Student: The target is a pyridoxamine 5'-phosphate oxidase family protein from Actinomycetota.

Target sequence: MTARLLSAAECRRLLAEAVVGRVAFTDRALPAIAAVPCRLTPTGDLLLTVPGGSRLAGAMHDAVVAFQVDDLAQGWTVTVVGEVRDVEPAGTGRAEGPGPAADDDAVVVALSIDVLQGQATGPLRQAPR

Starting minibinder: SISFLDLIIRYRRGEVEIDVNGRVHRLDLSGEDEASQIIAAFLLAQALNLHRAFSRGDFSPETIEAFRNLRRALDEAAAEAARRNR

Predicted complex (target, then binder):
């Protein structure tokens, strides 16, 4: 059967359940894909965790990127295009410094949801028993 | 000489048009597989990055090369789509 387009509400529900996704970006003029932890906050902010000092962190700074989560067993994908914004560490107001509450190497960035598209190849299923 | 760059992006519900100097490329973010979806989304992201750069007046050699790369990638994506539909 042809894949069904998901509503924005369905896409946000699936994003809220996701814990990892793939970011597509340009690294020194070449396309690259990296898996990153993700979390959609209750206020609707999509947060990605990237290694600090990495090529990924550098390439994402002040850039528009593509991001995708999926569940192949349940047969859905959700794709986001948006702008990356640095998130300040809690309480410091300073960017790029190590935060006391996080891994010394990890940074959290926010991805605006400028484009949100999803599809499923069948009815959305419940989690396996 | 100066060859100017008219990059127009129109988006609605899973369909994107990227118009590069009058040559229109359609990207389908709702394609049948996840690889096609992320490639289309990536090309859109690159077009948006270039539009932002041009809006700031950035016509550096690096930006122009990125534009050429985007145009090539869009043409290749169109050729790939045509082969699949034959």
């Amino acid at each position: 059967m042809t894949a069904r387009l998901l509503s924005a509400a369905e896409c946000r529900r699936l994003l809220a359940e996701a814990v990892v996704g793939r970011v597509a970006f340009t690294d020194r003029a070449l396309p690259a894909i990296a898996a990153v932890p993700c979390r959609l906050t209750p206020t609707g902010d999509l947060l990605l965790t990237v290694p600090g000092g990495s090529r990924l962190a550098g390439a994402m700074h002040d850039a528009v990127v593509a991001f995708q989560v999926d569940d192949l067993a349940q047969g859905w994908t959700v794709t986001v295009v948006g702008e990356v914004r640095d998130v300040e560490p809690a309480g410091t107001g300073r960017a790029e410094g190590p935060g006391p509450a996080a891994d010394d190497d990890a940074v959290v960035v926010a991805l605006s949801i400028d484009v949100l598209q999803g599809q499923a190849t069948g009815p959305l299923r419940q989690a396996p028993r | 000489s100066i060859s100017f760059l008219d990059l127009i992006i129109r988006y609605r519900r899973g369909e994107v048009e990227i118009d590069v100097n009058g040559r229109v490329h359609r990207l389908d973010l709702s394609g049948e597989d996840e690889a096609s979806q992320i490639i289309a989304a990536f090309l859109l992201a690159q077009a948006l990055n270039l539009h932002r750069a041009f809006s700031r007046g950035d016509f550096s050699p690096e930006t122009i090369e990125a534009f050429r790369n985007l145009r090539r990638a869009l043409d290749e994506a169109a050729a790939e789509a045509a082969r699949r539909n034959r």

Tutor: Every structure and binding outcome here is predicted, and none is measured.

Student: Binder L44 rests against target V81. Is the L44Y variant predicted to bind more strongly?

Tutor: No, it appears comparable, so the start remains the working design. Tyrosine also reaches target V115, and binder E65 and A66 meet target A29, but binder R52 loses its salt bridge to target D62. These changes may cancel out.

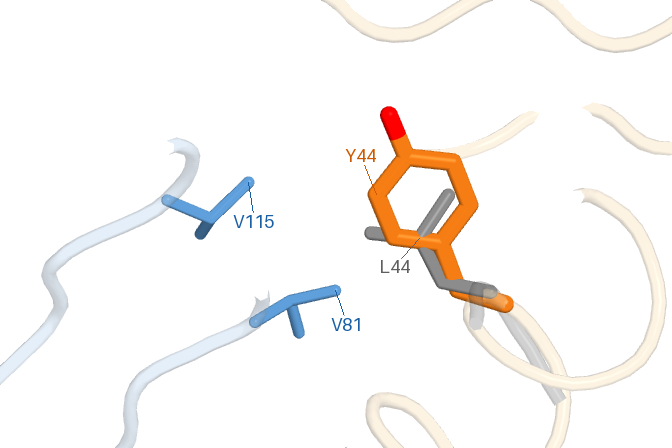
L44Y beside target V81 and V115, with the old side chain gray, the new one orange and target residues blue. Only one of the repeated predictions is pictured each time, with dashes for its possible hydrogen bonds; the text counts only contacts that most of the models share.

Student: Binder F42 sits against target A24, F25 and P31. Would the design bind better or worse after F42L?

Tutor: Better, by prediction, and the swap is kept. Leucine touches the same three residues, so the contacts don't explain the gain.

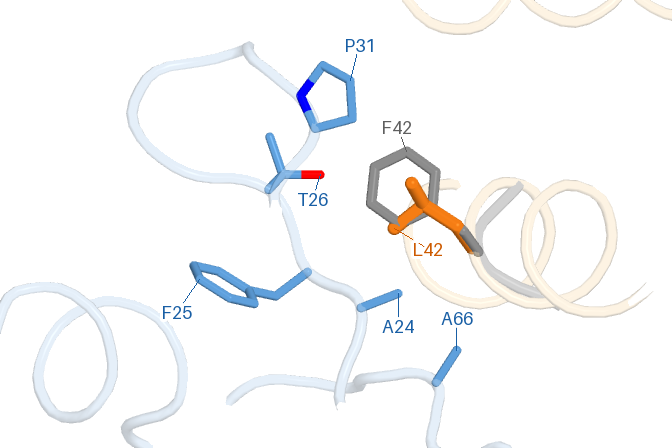
F42L beside target A24, F25 and P31.

Student: Binder E32 has no steady partner, while E34 forms a salt bridge with target R22 and touches target D70 and T77. Is predicted binding worse or better with E32R+E34Y?

Tutor: Worse, so both are dropped. Binder R32 only grazes target M1. Y34 lies against target R22 and Q68 and hydrogen-bonds to that arginine. Losing the salt bridge may hurt, but the two swaps can't be separated.

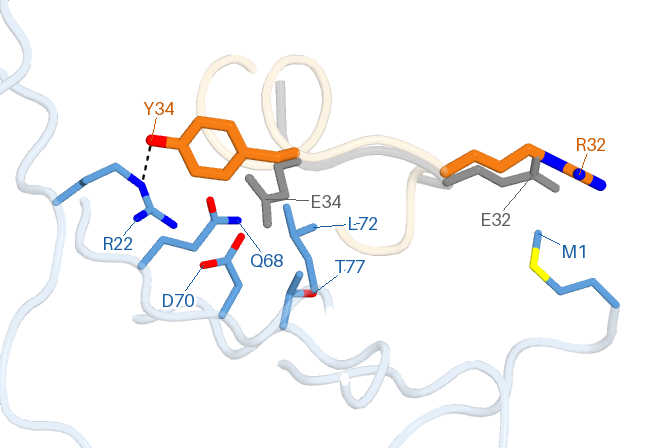
E32R+E34Y beside target M1, R22, Q68 and D70.

Student: Take binder E34 again, near target R22 and D70, and L44, on target V81. Is E34P+L44Y a stronger or weaker binder than the working design?

Tutor: A stronger one, as modelled, and both carry forward. P34 touches target T77, and its backbone hydrogen-bonds to target Q68; Y44 covers target V81 and V115. Since L44Y alone changes little, proline probably matters more. It may steady the start of the first helix while removing an acid beside target D70, outweighing the lost salt bridge.

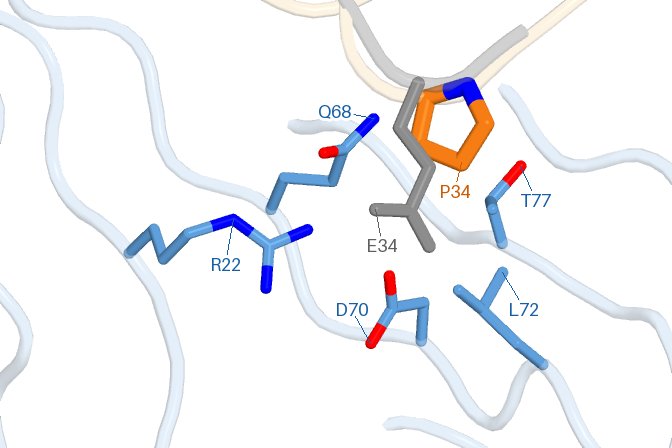
E34P beside target R22, Q68, D70 and T77.

Student: Binder G31 makes a backbone hydrogen bond to target Q119, and L42 touches target A24, F25 and P31. How's binding affected by G31P+L42Y?

Tutor: Positively, in the prediction, so this becomes the working design. Those contacts persist, Y42 adds packing and a hydrogen bond with target T26, and binder E62 meets target R28. Tyrosine seems suited to a nonpolar patch with a polar edge, and proline may stiffen its loop; either could contribute.

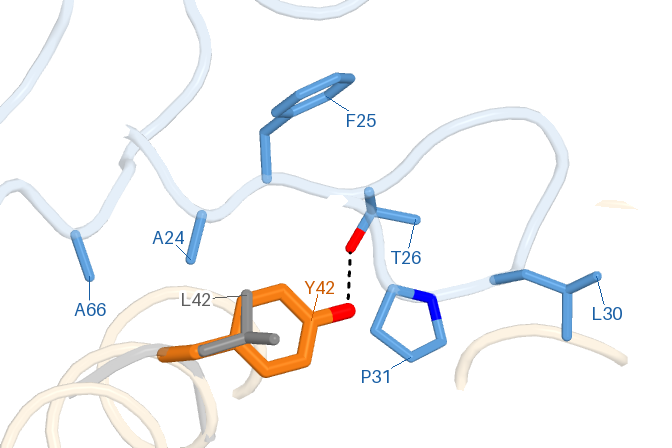
L42Y beside target A24, F25, T26 and P31.

Student: Binder N21 has no steady contact, P34 meets target Q68 and T77, Y42 covers that patch, and E65 touches target A29. Is N21G+P34A+Y42M+E65R predicted to bind more strongly?

Tutor: No, it appears to bind far more weakly and is discarded. G21 still has no partner, A34 loses the bond to target Q68, M42 loses target F25 and T26, and R65 only brushes target A29. The losses at 34 and 42 are plausible causes, though neither is isolated.

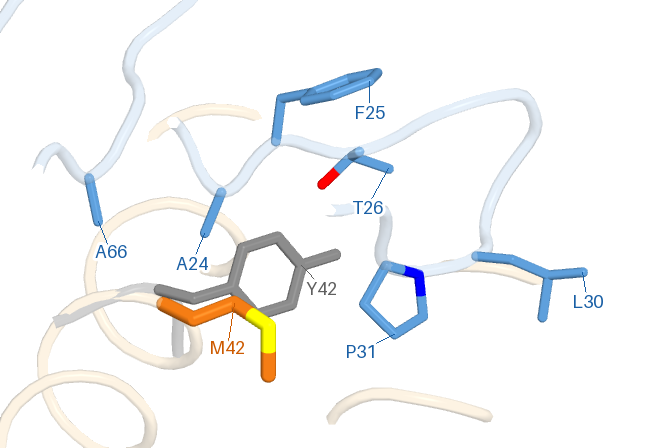
Y42M beside target A24, F25, T26 and P31.

Student: Binder Q46 hydrogen-bonds to target T26, and R52 now pairs with target E83. Would binding be better or worse after Q46N+R52F?

Tutor: Far worse, by prediction, so neither stays. The candidate can't be placed reliably on the target, leaving its contacts unknown. Asparagine may be too short for the hydrogen bond, and phenylalanine can't form a salt bridge.

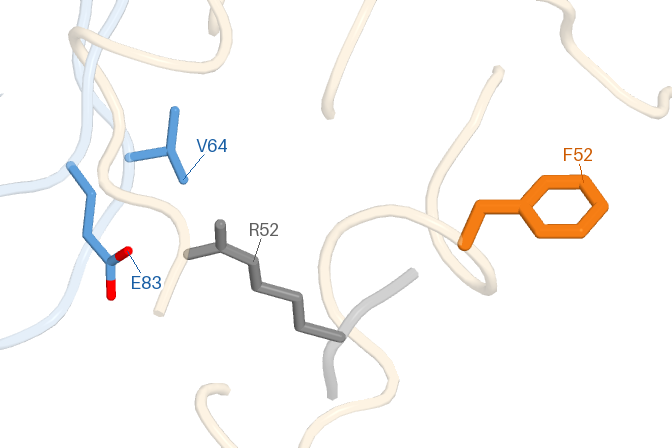
R52F, overlaid on the earlier design's pose, beside target V64 and E83.

Student: Binder A45 nestles against target V64 and V65, and Q46 against target T26. Is binding expected to be worse or better with A45V+Q46Y?

Tutor: Much worse, and the working design stands. No convincing bound arrangement emerges. Both swaps add bulk where the helix lies close to the target's strands, so crowding is a reasonable guess.

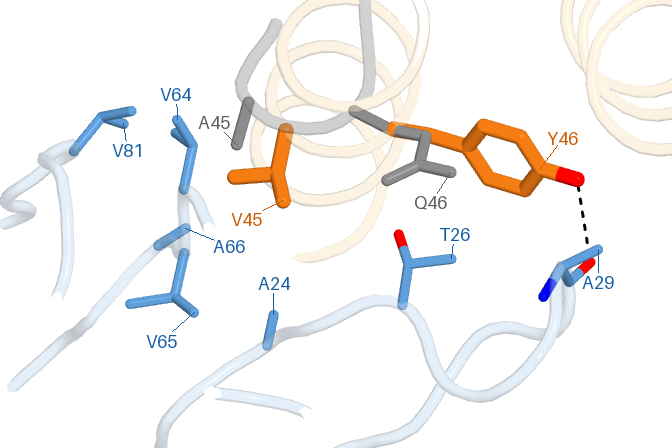
A45V+Q46Y beside target T26, V64 and V65.

Student: Binder R10, R12 and H25 have no steady target contacts, while I38 touches target R22, A24 and Q68. Does R10F+R12D+H25Y+I38L make a stronger binder or a weaker one?

Tutor: A stronger one is predicted, and all four join the working design. L38 keeps target A24 and Q68 and trades R22 for A66, perhaps a better nonpolar fit. The other three still lack target contacts, but could help the binder's own strands, so leucine can't take sole credit.

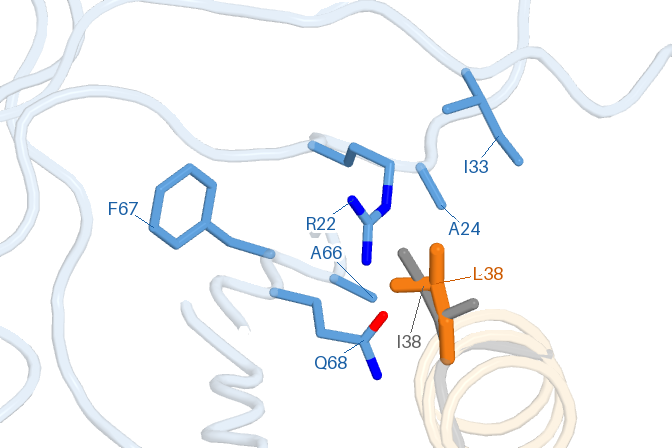
I38L beside target R22, A24, A66 and Q68.

Student: Binder E32 now skims target M1, T2, A3 and Q119. Is E32D predicted to bind more strongly?

Tutor: No, it looks comparable, so glutamate stays. Aspartate only brushes target A3 and Q119. Shortening such a loosely engaged side chain while keeping its charge probably changes little.

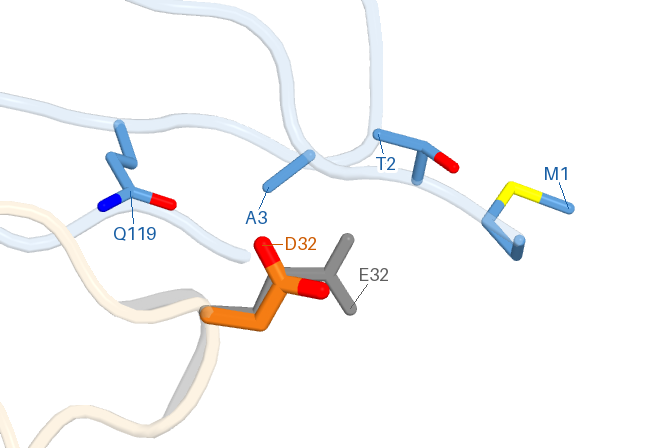
E32D beside target M1, T2, A3 and Q119.

Student: Besides that loose E32, binder A41 grazes target A66, T79 and V81, A45 touches target V64 and V65, and N49 hydrogen-bonds to the backbone of target V64. Would the design bind better or worse after E32A+A41L+A45L+N49P?

Tutor: Far worse, as computed, and none is kept. There is no dependable placement to inspect. The leucines may overfill tight spaces, while proline removes a hydrogen-bonding side chain and may disrupt the helix.

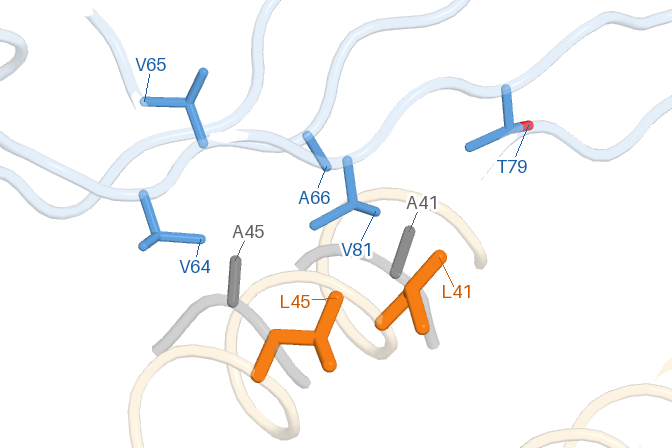
A41L+A45L beside target V64, V65, A66, T79 and V81.

Student: Binder A66, in the second helix, rests on target A29. Is binding worse or better with A66G?

Tutor: Neither; predicted binding is about unchanged, and alanine stays. Glycine hardly reaches target A29, while binder Q37 gains a hydrogen bond to target T77. That methyl group seems to contribute little.

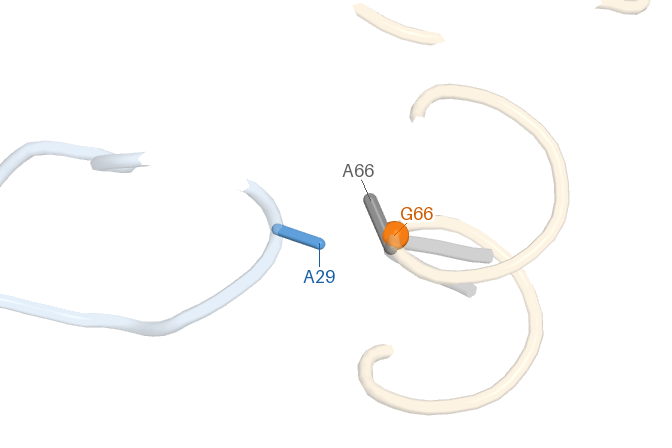
A66G beside target A29.

Student: Binder Y42 covers target A24, F25 and P31 and bonds to T26, while binder E65 touches target A29. Is Y42E+E65K a stronger binder or a weaker one?

Tutor: A much weaker one, by prediction, so it is set aside. K65 still touches target A29. E42 keeps target A24 and the T26 bond but loses F25 and P31. This suggests the hydrogen bond can't replace nonpolar coverage, though the charge reversal at 65 may also matter.

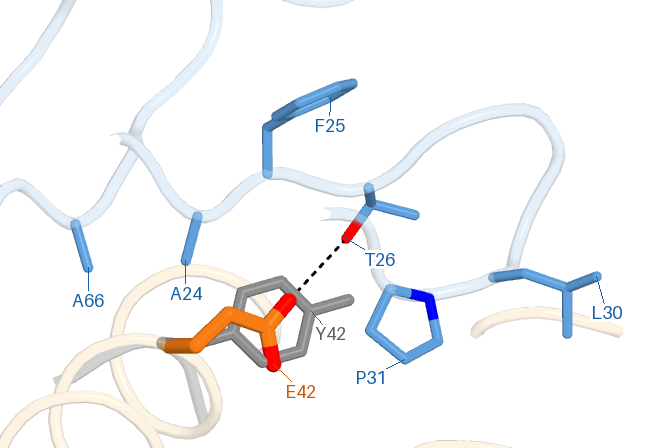
Y42E beside target A24, F25, T26 and P31.

Student: Binder R13 lightly touches target Q117, as A41 does target A66, T79 and V81. How's binding affected by R13M+A41Q?

Tutor: Very negatively, as modelled, and both are dropped. The candidate has no trustworthy docked position. Glutamine may not fit where alanine faces the target's strands, although R13M can't be ruled out.

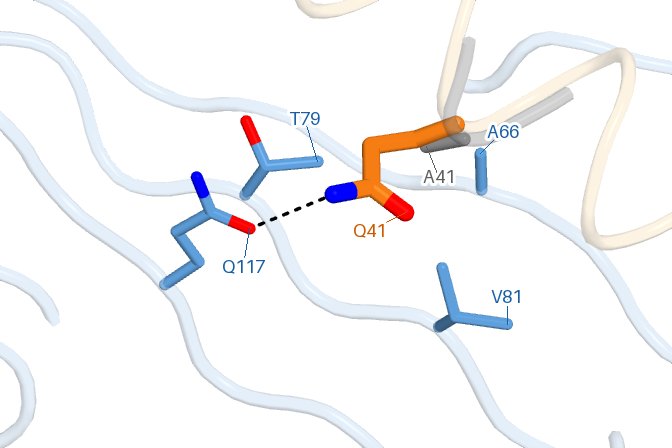
A41Q beside target A66, T79, V81 and Q117.

Student: Binder S30 hydrogen-bonds to target Q117 and, through its backbone, to target Q119; E65 touches target A29. Is S30A+E65R predicted to bind more strongly?

Tutor: No, it appears similar, and the working design is unchanged. A30 keeps only the backbone bond, and R65 grazes target A29. Both original side chains seem dispensable, which also makes E65R a less likely cause of the earlier drop with N21G+P34A+Y42M+E65R.

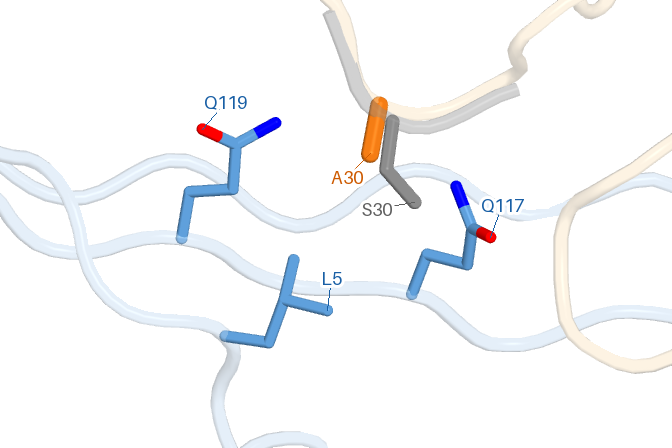
S30A beside target L5, Q117 and Q119.

Student: Binder P34 meets target Q68 and T77, A41 skims the target's strands, E62 touches target R28, and N69 hydrogen-bonds to the backbone of target A29. Would binding be better or worse after P34L+A41P+E62R+N69A?

Tutor: The prediction is far worse, so none carries forward. The complex is too uncertain to read contacts from. Proline may distort the middle of the helix, arginine may repel target R28, and alanine can't make asparagine's side-chain bond, but no single cause is established.

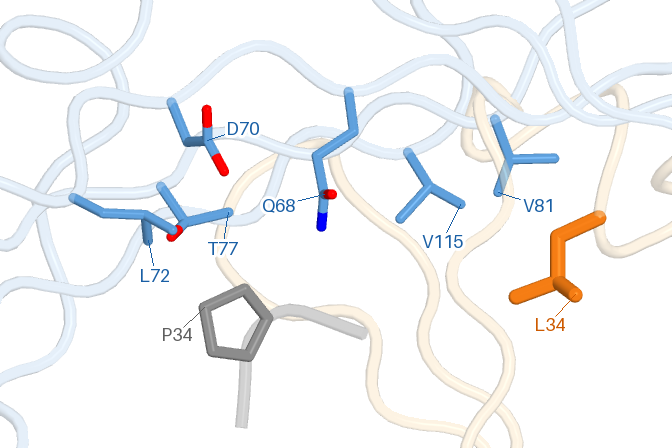
P34L, overlaid on the earlier design's pose, beside target Q68, D70 and T77.

Student: Which design is best overall?

Tutor: The one carrying R10F+R12D+H25Y+G31P+E34P+I38L+F42Y+L44Y, which is predicted to bind far better than the start.

Its sequence: SISFLDLIIFYDRGEVEIDVNGRVYRLDLSPEDPASQLIAAYLYAQALNLHRAFSRGDFSPETIEAFRNLRRALDEAAAEAARRNR

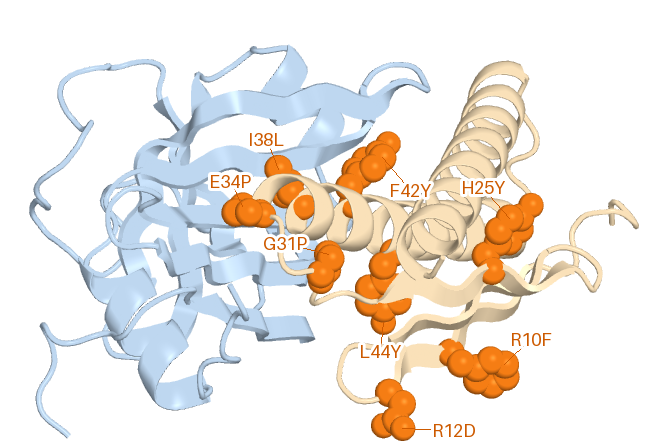
The final complex, with the target pale blue, the binder pale orange and side chains that differ from the start as orange spheres.

Student: What does this target want from a binder?

Tutor: The predictions favor a helix lying closely across the target's strands. Binder 42 does best covering target A24, F25 and P31, with leucine or with a tyrosine that also bonds to target T26. Binder L38 adds nonpolar packing on target A24 and A66, leucine or tyrosine at 44 on target V81, and L48 on target V64.

Polar contacts surround these: binder Q37 to target T79, Q46 to target T26, N49 to the backbone of target V64, and R52 to target E83. Prolines at binder 31 and 34, in the loop and at the helix start, accompany gains and make backbone bonds to target Q119 and Q68. Binder 30, 32 and 66 tolerate small changes.

The predictions disfavor bulk in place of the alanines at binder 41 and 45, proline deeper in that helix, an acid at 42, and giving up the polar contacts at 46, 49 and 52, though each of these warnings rests on combined swaps.